# A minibinder on the helical face of a Taibaiella DUF4174 protein

The binder covers a mostly helical surface of a DUF4174 domain-containing protein from Taibaiella, where a nonpolar patch lies among lysines and other polar side chains. No binding has been measured, and every structure and effect described here is a computed prediction.

Target sequence: MLNNEYSNLNKVLFNNSKLIENKNNIEKNISEGLLTFRTLVIISPFINETEESAQLEKILAACKLQSNDYNVSVLTNDWSYFRNAASIKEILLFGVSEKDLNLNILMPFNQVIRFDNRVWIKSSSIAEMMKSQEIKNNLWQNALKPHFLG

Starting binder, 64 residues: SDIKVKIESHEGNLFYIEYEKDNKIYYAIVDLKEEEVFFASGPDNKPISEEDIKIIIEQVKKLQ

Here is the predicted structure of the unmutated complex.
């Protein structure tokens, strides 16, 4: 009775104008094992929210991810938050390092790393990608394209 | 320079293409709405010149 309504999972999904979800809803859904998205995107806070969110949406669209396939979280959340969510198949870290998440592993930039039965891809912040086509192309060629498009 | 473009697929305004330049094969995603090469990959990681970007976008427009 207390948790028979799992409708709050829809509140984790983004509409086109908002990529960052309400922290309280995410915490509740994780503790109840209700998360269904496959791709977790952890970002550093945006400097220019409109431009950087549009860039991120285009990156994820290029990976052929639909809006209900992923969740974007700003790095104010510990990885322990998401650790027990079995649906999460891959984690993308943009402007975030494995040290920020208290992980005892080494993640080189722009590489597919397999850890904890998941794929991890670390890269520069969205703002840095917007300033450097070379960074974007390295991320695409070495990690995103091989993993998502095969 | 001679650039030959082939469209492999698209989703909305994102066009997944192959292009050949100097006997090398490259792959790219073109955003036709913003008229940019959004992602590219190939045998080297040199940026695409502005002239080549215009040529690629022009060919994608003609082929679609």
């Amino acid at each position: 009775m207390l948790n028979n309504e799992y409708s709050n999972l829809n509140k984790v999904l983004f509409n086109n104008s908002k990529l960052i979800e309400n922290k309280n809803n995410i915490e509740k859904n994780i503790s109840e094992g209700l998360l269904t998205f496959r791709t977790l995107v952890i970002i550093s806070p945006f400097i220019n929210e409109t431009e950087e969110s549009a860039q991120l949406e285009k990156i994820l669209a290029a990976c052929k991810l639909q809006s209900n396939d992923y969740n974007v979280s700003v790095l104010t959340n510990d990885w322990s938050y998401f650790r027990n969510a079995a649906s999460i198949k891959e984690i993308l870290l943009f402007g975030v390092s494995e040290k920020d998440l208290n992980l005892n592993i080494l993640m080189p930039f722009n590489q597919v790393i397999r850890f904890d039965n998941r794929v991890w891809i670390k890269s520069s912040s969205i703002a840095e990608m917007m300033k450097s086509q070379e960074i974007k192309n390295n991320l695409w060629q070495n990690a995103l394209k091989p993993h998502f498009l095969g | 320079s001679d650039i030959k473009v082939k469209i492999e697929s698209h989703e909305g305004n994102l066009f997944y293409i192959e292009y050949e330049k100097d006997n090398k094969i490259y792959y790219a995603i073109v955003d036709l709405k913003e008229e940019e090469v959004f992602f590219a990959s190939g045998p080297d990681n040199k940026p695409i010149s502005e002239e080549d970007i215009k040529i690629i976008i022009e060919q994608v427009k003609k082929l679609q």

One side of the site runs from target Gln55 to Lys64 and the other from Gln133 to Leu149, with Ile59, Ala62 and Trp140 forming the nonpolar patch. The binder meets it with a β-sheet. Each mutant is made from, and compared with, the best design so far, called the template.

## The edges of the site

P47E is likely a wash for predicted binding. Binder Pro47, in the loop after strand 4, has no lasting contact with the target. The glutamate sits near target Glu134, a like charge, with no apparent cost or benefit. The starting design remains the template.

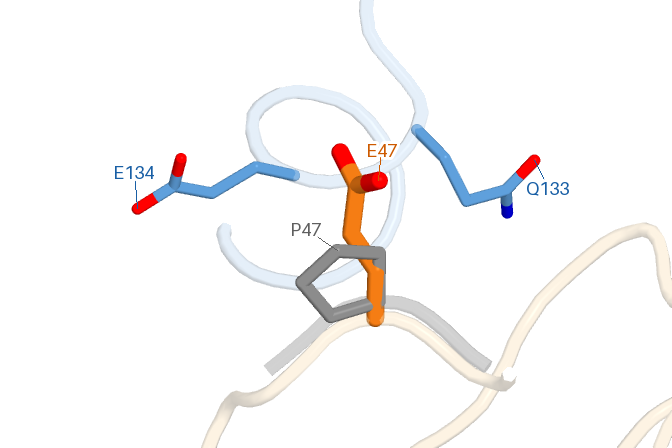
P47E near target Gln133 and Glu134, with the old side chain in gray, the new one in orange and target residues in blue. Dashes in these pictures mark polar contacts in a single prediction; some don't hold up in repeat predictions, and the text doesn't count them.

S9E with E11Q and I29R is predicted to bind more loosely than the template. On binder strand 1, Glu9 turns a glancing contact with target Lys64 into a salt bridge, while Gln11 gives up Glu11's packing against that lysine. On strand 3, Arg29 keeps Ile29's contact with target Ala62 but loses Trp140.

Binder Leu14 also leaves target Ala61 and Ala62, and Tyr16 loses its hydrogen bond to the Ala62 backbone. New contacts from binder Glu36, Phe39 and Pro47 do not compensate. A charge in the nonpolar patch is a plausible cause, though no mutant isolates it. The set is dropped.

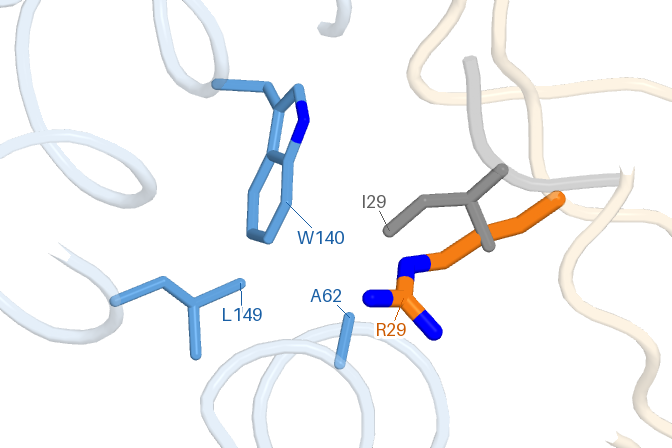
I29R with target Ala62, Trp140 and Leu149.

## Strand 4 and its neighbors

E11V, F38Y and F39Y together leave the predicted hold on the target far looser. Binder Phe38 normally lies against target Gln55, Lys58, Ile59 and Lys136, and Phe39 against Ile59, Ala62, Lys136 and Trp140. The mutant cannot be placed reliably, so its contacts are unknown. Tyrosine hydroxyls may be hard to bury here, but the change to binder Glu11, beside target Lys64, could also contribute. None is kept.

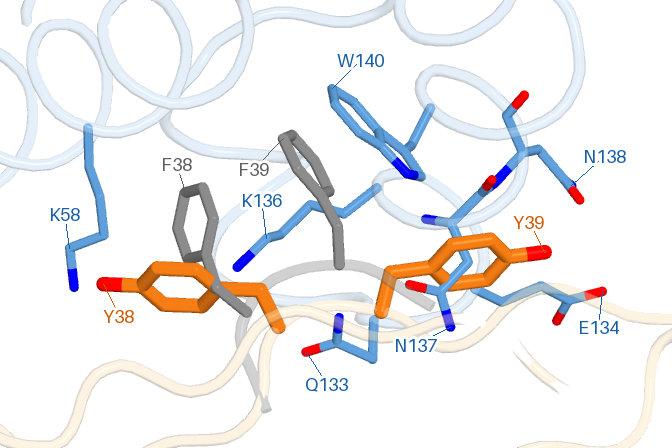
F38Y and F39Y laid onto the template's pose, with target residues including Lys58, Lys136 and Trp140.

F38Q is expected to diminish binding severely. Besides its ring packing, binder Phe38 makes backbone hydrogen bonds to target Gln133 and Lys136. Glutamine could in principle keep those bonds, yet no dependable binding mode emerges. This suggests that the large nonpolar ring is what seats the strand, and Phe38 stays.

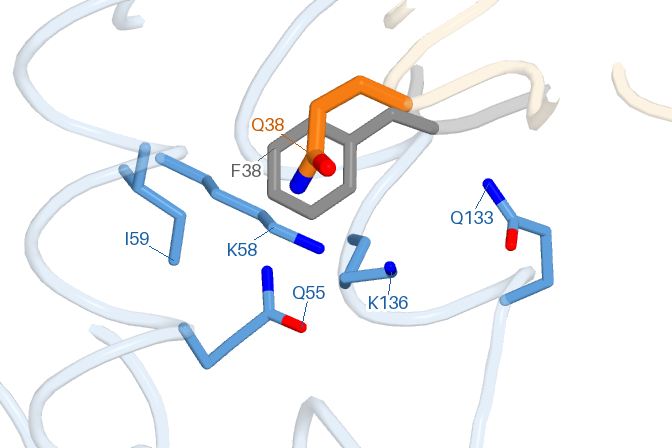
F38Q among target Gln55, Lys58, Ile59, Gln133 and Lys136.

Y27F with E36A and A40V renders the modelled binder far less sticky. In the template, binder Tyr27 grazes target Lys145, Glu36 forms a salt bridge with Lys58, and the Ala40 backbone bonds to Asn137. The mutant's position on the target is uncertain. Removing the charge pair or crowding strand 4 with valine could each be responsible, and all three mutations are discarded.

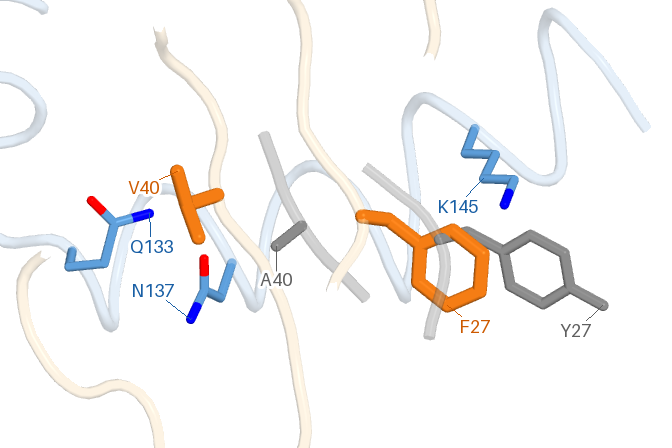
A40V and Y27F with target Gln133, Asn137 and Lys145.

## Around the target's lysines

E34Q is likely a setback. Binder residue 34, in a loop, only brushes target Lys58 as either glutamate or glutamine, but binder Leu14 stops packing against that lysine in the mutant. The negative charge may help position Lys58 even without a steady salt bridge. Glu34 is retained.

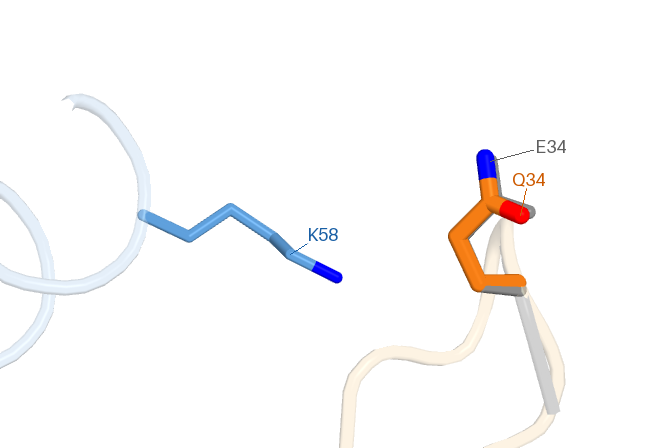
E34Q beside target Lys58.

L14Q is predicted to bind far more loosely than the template. Binder Leu14, on strand 2, rests on target Lys58, Ala61 and Ala62, whereas glutamine hardly reaches them. Binder Tyr16 also loses target Leu149, and a new salt bridge from binder Glu11 to target Lys64 does not make up the difference. Alanine methyls and a lysine's hydrocarbon stem seem to need a nonpolar partner, so Leu14 stays.

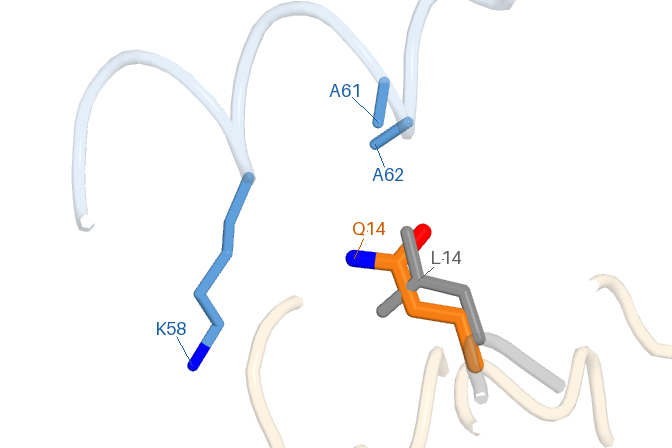
L14Q against target Lys58, Ala61 and Ala62.

Y27H leaves the predicted hold tighter. On binder strand 3, the smaller histidine ring skims target Lys145 just as the tyrosine does, so the contacts do not explain the gain. This mutant becomes the template.

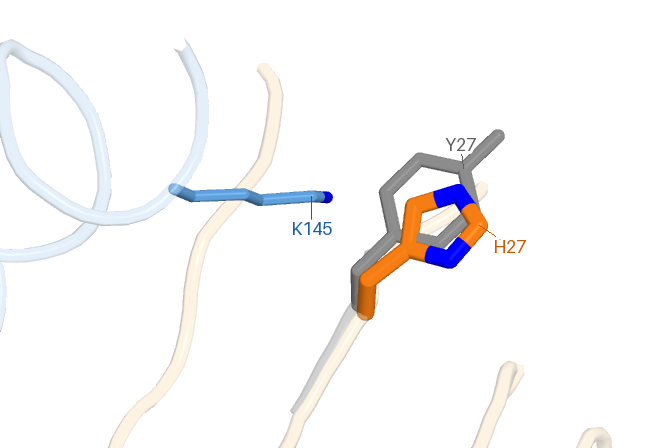
Y27H near target Lys145.

S9M diminishes the computed binding. Binder Ser9 scarcely meets target Lys64, while methionine packs against it, so an added contact accompanies a poorer result. The contacts offer no reason for this, and Ser9 is retained.

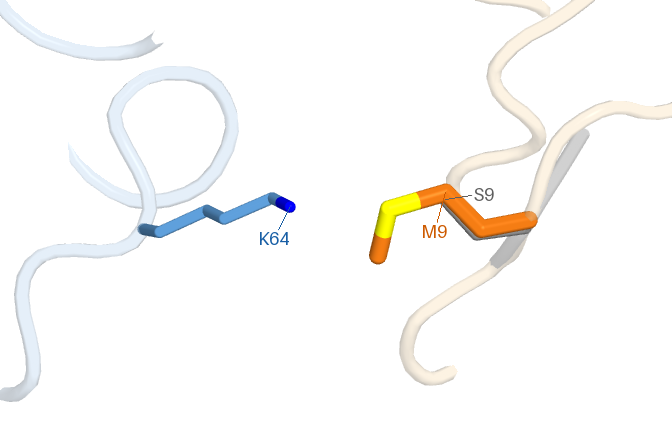
S9M beside target Lys64.

## The sheet face and its rim

I29V with P47E and I48V makes the binder stickier in the prediction. Binder Val29, a methyl group smaller than isoleucine, keeps target Trp140 and lets go of Ala62. Glu47 gains a hydrogen bond to the target Glu134 backbone, despite the nearby like charge. Binder residue 48 makes no lasting contact before or after.

P47E alone makes no apparent difference on the starting design, so the benefit may come from the valines or from the combination. All three mutations enter the template.

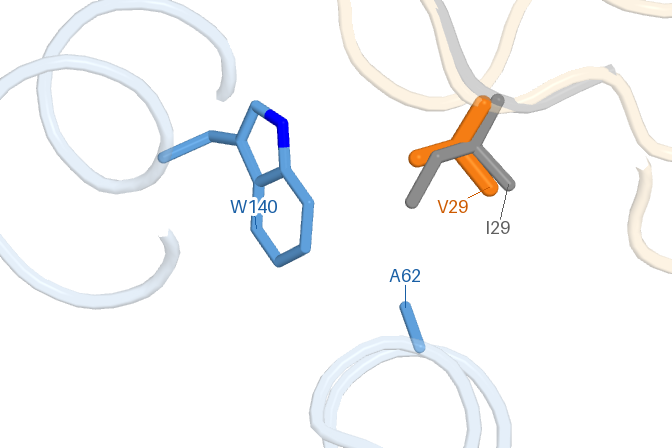
I29V with target Ala62 and Trp140.

F38V is likely a setback. Binder Val38 keeps the packing on target Lys58 and the backbone bond to Gln133, but loses Gln55, Ile59 and Lys136. Binder Leu14 also slips off Lys58. Taken with F38Q, this suggests that the position needs size as well as nonpolar character, and Phe38 remains.

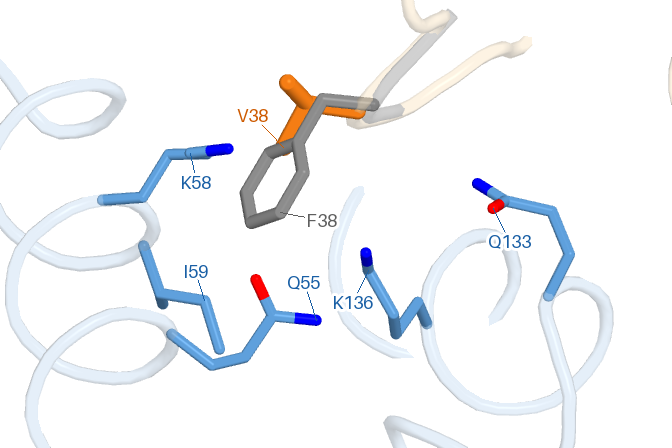
F38V among target Gln55, Lys58, Ile59, Gln133 and Lys136.

E11T is probably indistinguishable from the template in predicted binding. Binder Glu11 lies along target Lys64, and the shorter, neutral threonine only grazes it. That contact appears to contribute little, and the template is unchanged.

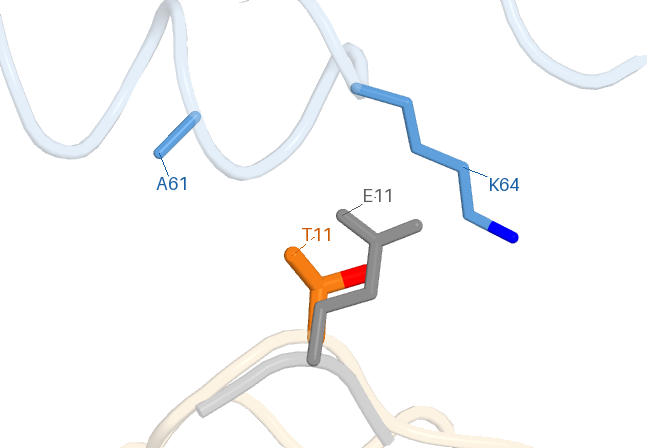
E11T near target Ala61 and Lys64.

S41N leaves the predicted hold about as it is. Binder Ser41, at the end of strand 4, packs against target Gln141, and asparagine reaches Trp140 as well. There seems to be room for the larger polar side chain but no reward for it, so Ser41 stays.

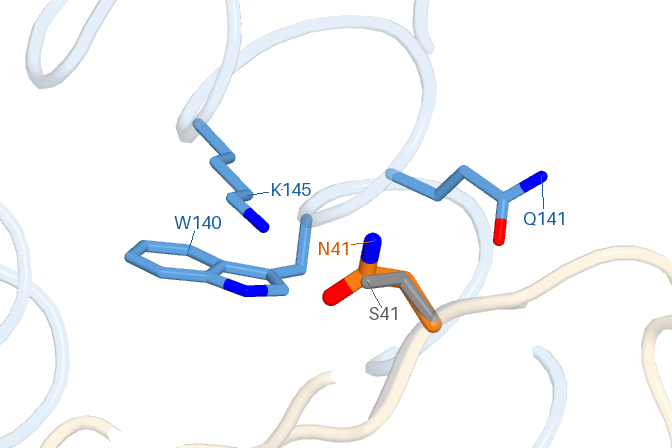
S41N with target Trp140, Gln141 and Lys145.

## The loop after strand 4 and the strand 1 edge

N45I is expected to enhance binding. The side chain itself does little directly, trading slight contact with target Asn138 for slight contact with Gln141. Its neighbors change more: binder Lys46 now packs on target Glu134 and makes a backbone hydrogen bond to Asn137, and the Val48 backbone bonds to Gln133.

Binder Phe38 gives up its own bond to target Gln133, and Glu47 loses both its bond to Glu134 and the close approach of like charges. Isoleucine may favor a loop shape that fits this helix better. The mutant becomes the template.

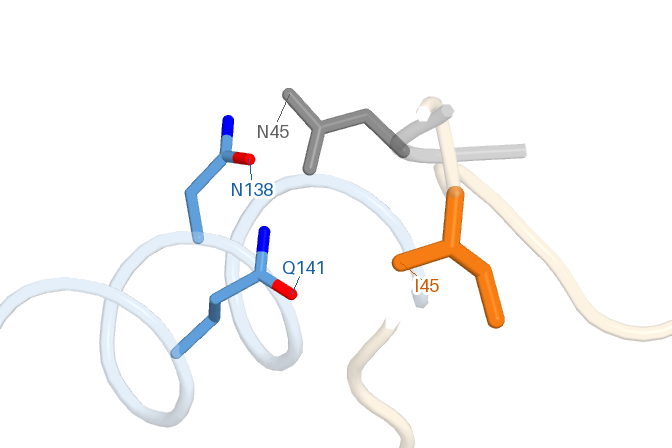
N45I near target Asn138 and Gln141.

E47Q renders the modelled binder no more or less sticky. Binder residue 47 packs on target Gln133 as either glutamate or glutamine, so its charge appears unimportant in this loop arrangement. Glu47 is kept.

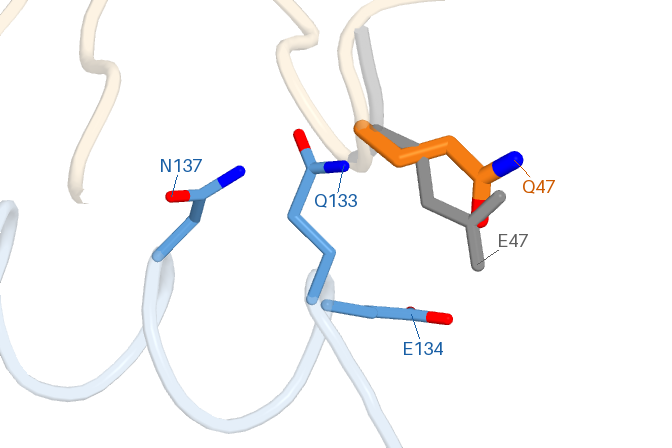
E47Q with target Gln133, Glu134 and Asn137.

E11D is likely a wash for computed binding. The shorter aspartate on binder strand 1 no longer holds contact with target Lys64, and binder Glu47 again lies close to target Glu134. As with E11T, losing the Lys64 packing seems to cost little. The template stands.

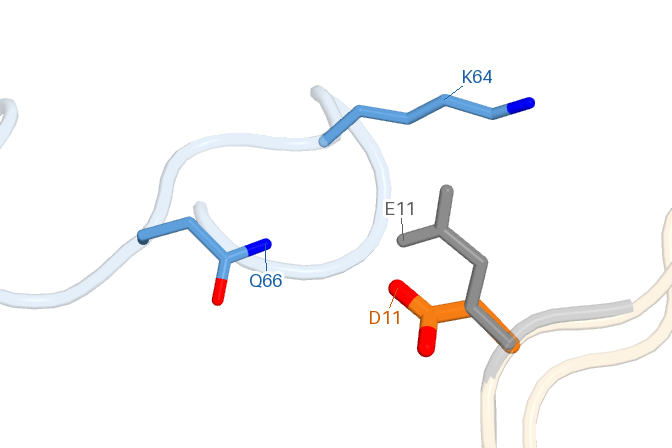
E11D near target Lys64 and Gln66.

E47D is predicted to bind much as the template does. Binder Asp47 keeps the packing on target Gln133 and adds a hydrogen bond to the Glu134 backbone. Such a bond may do little more than replace one with water, and the mutation is not adopted.

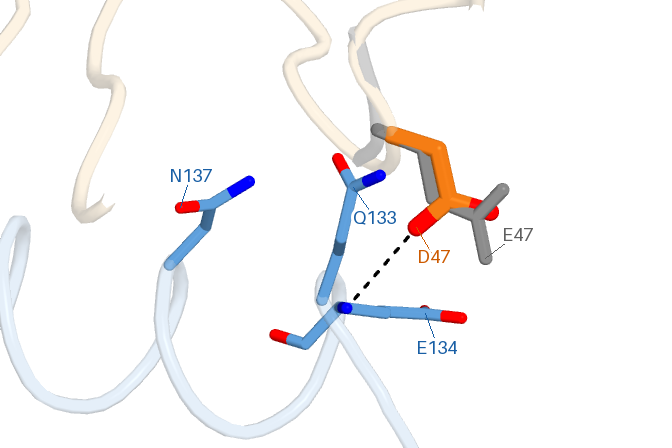
E47D with target Gln133, Glu134 and Asn137.

## What the target wants

The best design carries Y27H, I29V, N45I, P47E and I48V. It is predicted to bind far better than the starting design, with a confidently modelled interface.

Final binder: SDIKVKIESHEGNLFYIEYEKDNKIYHAVVDLKEEEVFFASGPDIKEVSEEDIKIIIEQVKKLQ

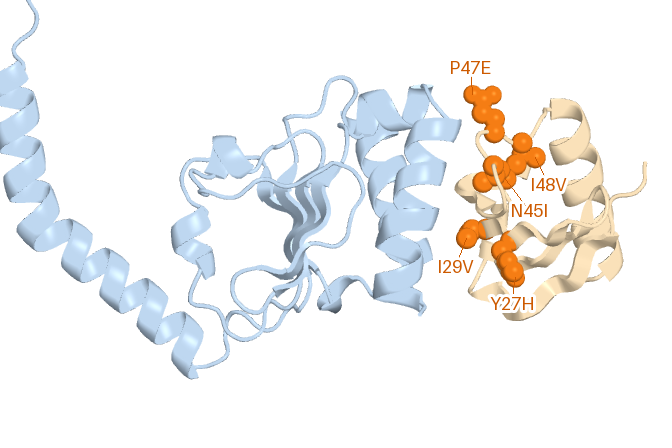
The final complex, with the target in pale blue, the binder in pale orange and side chains that differ from the start as orange spheres.

The predictions favor a nonpolar core. Binder position 38 needs a large ring like phenylalanine's over target Ile59 and the stems of Lys58 and Lys136, and position 14 needs a leucine-like side chain over target Ala61 and Ala62. Binder Phe39 and Val29 cover target Trp140, while Tyr16 bonds to the Ala61 and Ala62 backbone, though these positions are not tested singly.

Around that core, the favored design keeps acidic binder residues near target Lys58: Asp31 and Glu36 form salt bridges, and Glu34 does better than glutamine. Backbone hydrogen bonds from binder strand 4 and the following loop engage target Gln133, Lys136, Asn137 and Gln141. Isoleucine at binder position 45 and histidine at 27 are preferred despite little direct contact, while positions 11, 41 and 47 tolerate the polar alternatives tried singly.

The predictions argue against glutamine at binder position 14 or 38, a small side chain at 38 and methionine at 9. With less certainty, they also discourage arginine at 29 and tyrosines at 38 and 39. Extra contacts on the rim do not by themselves bring tighter predicted binding.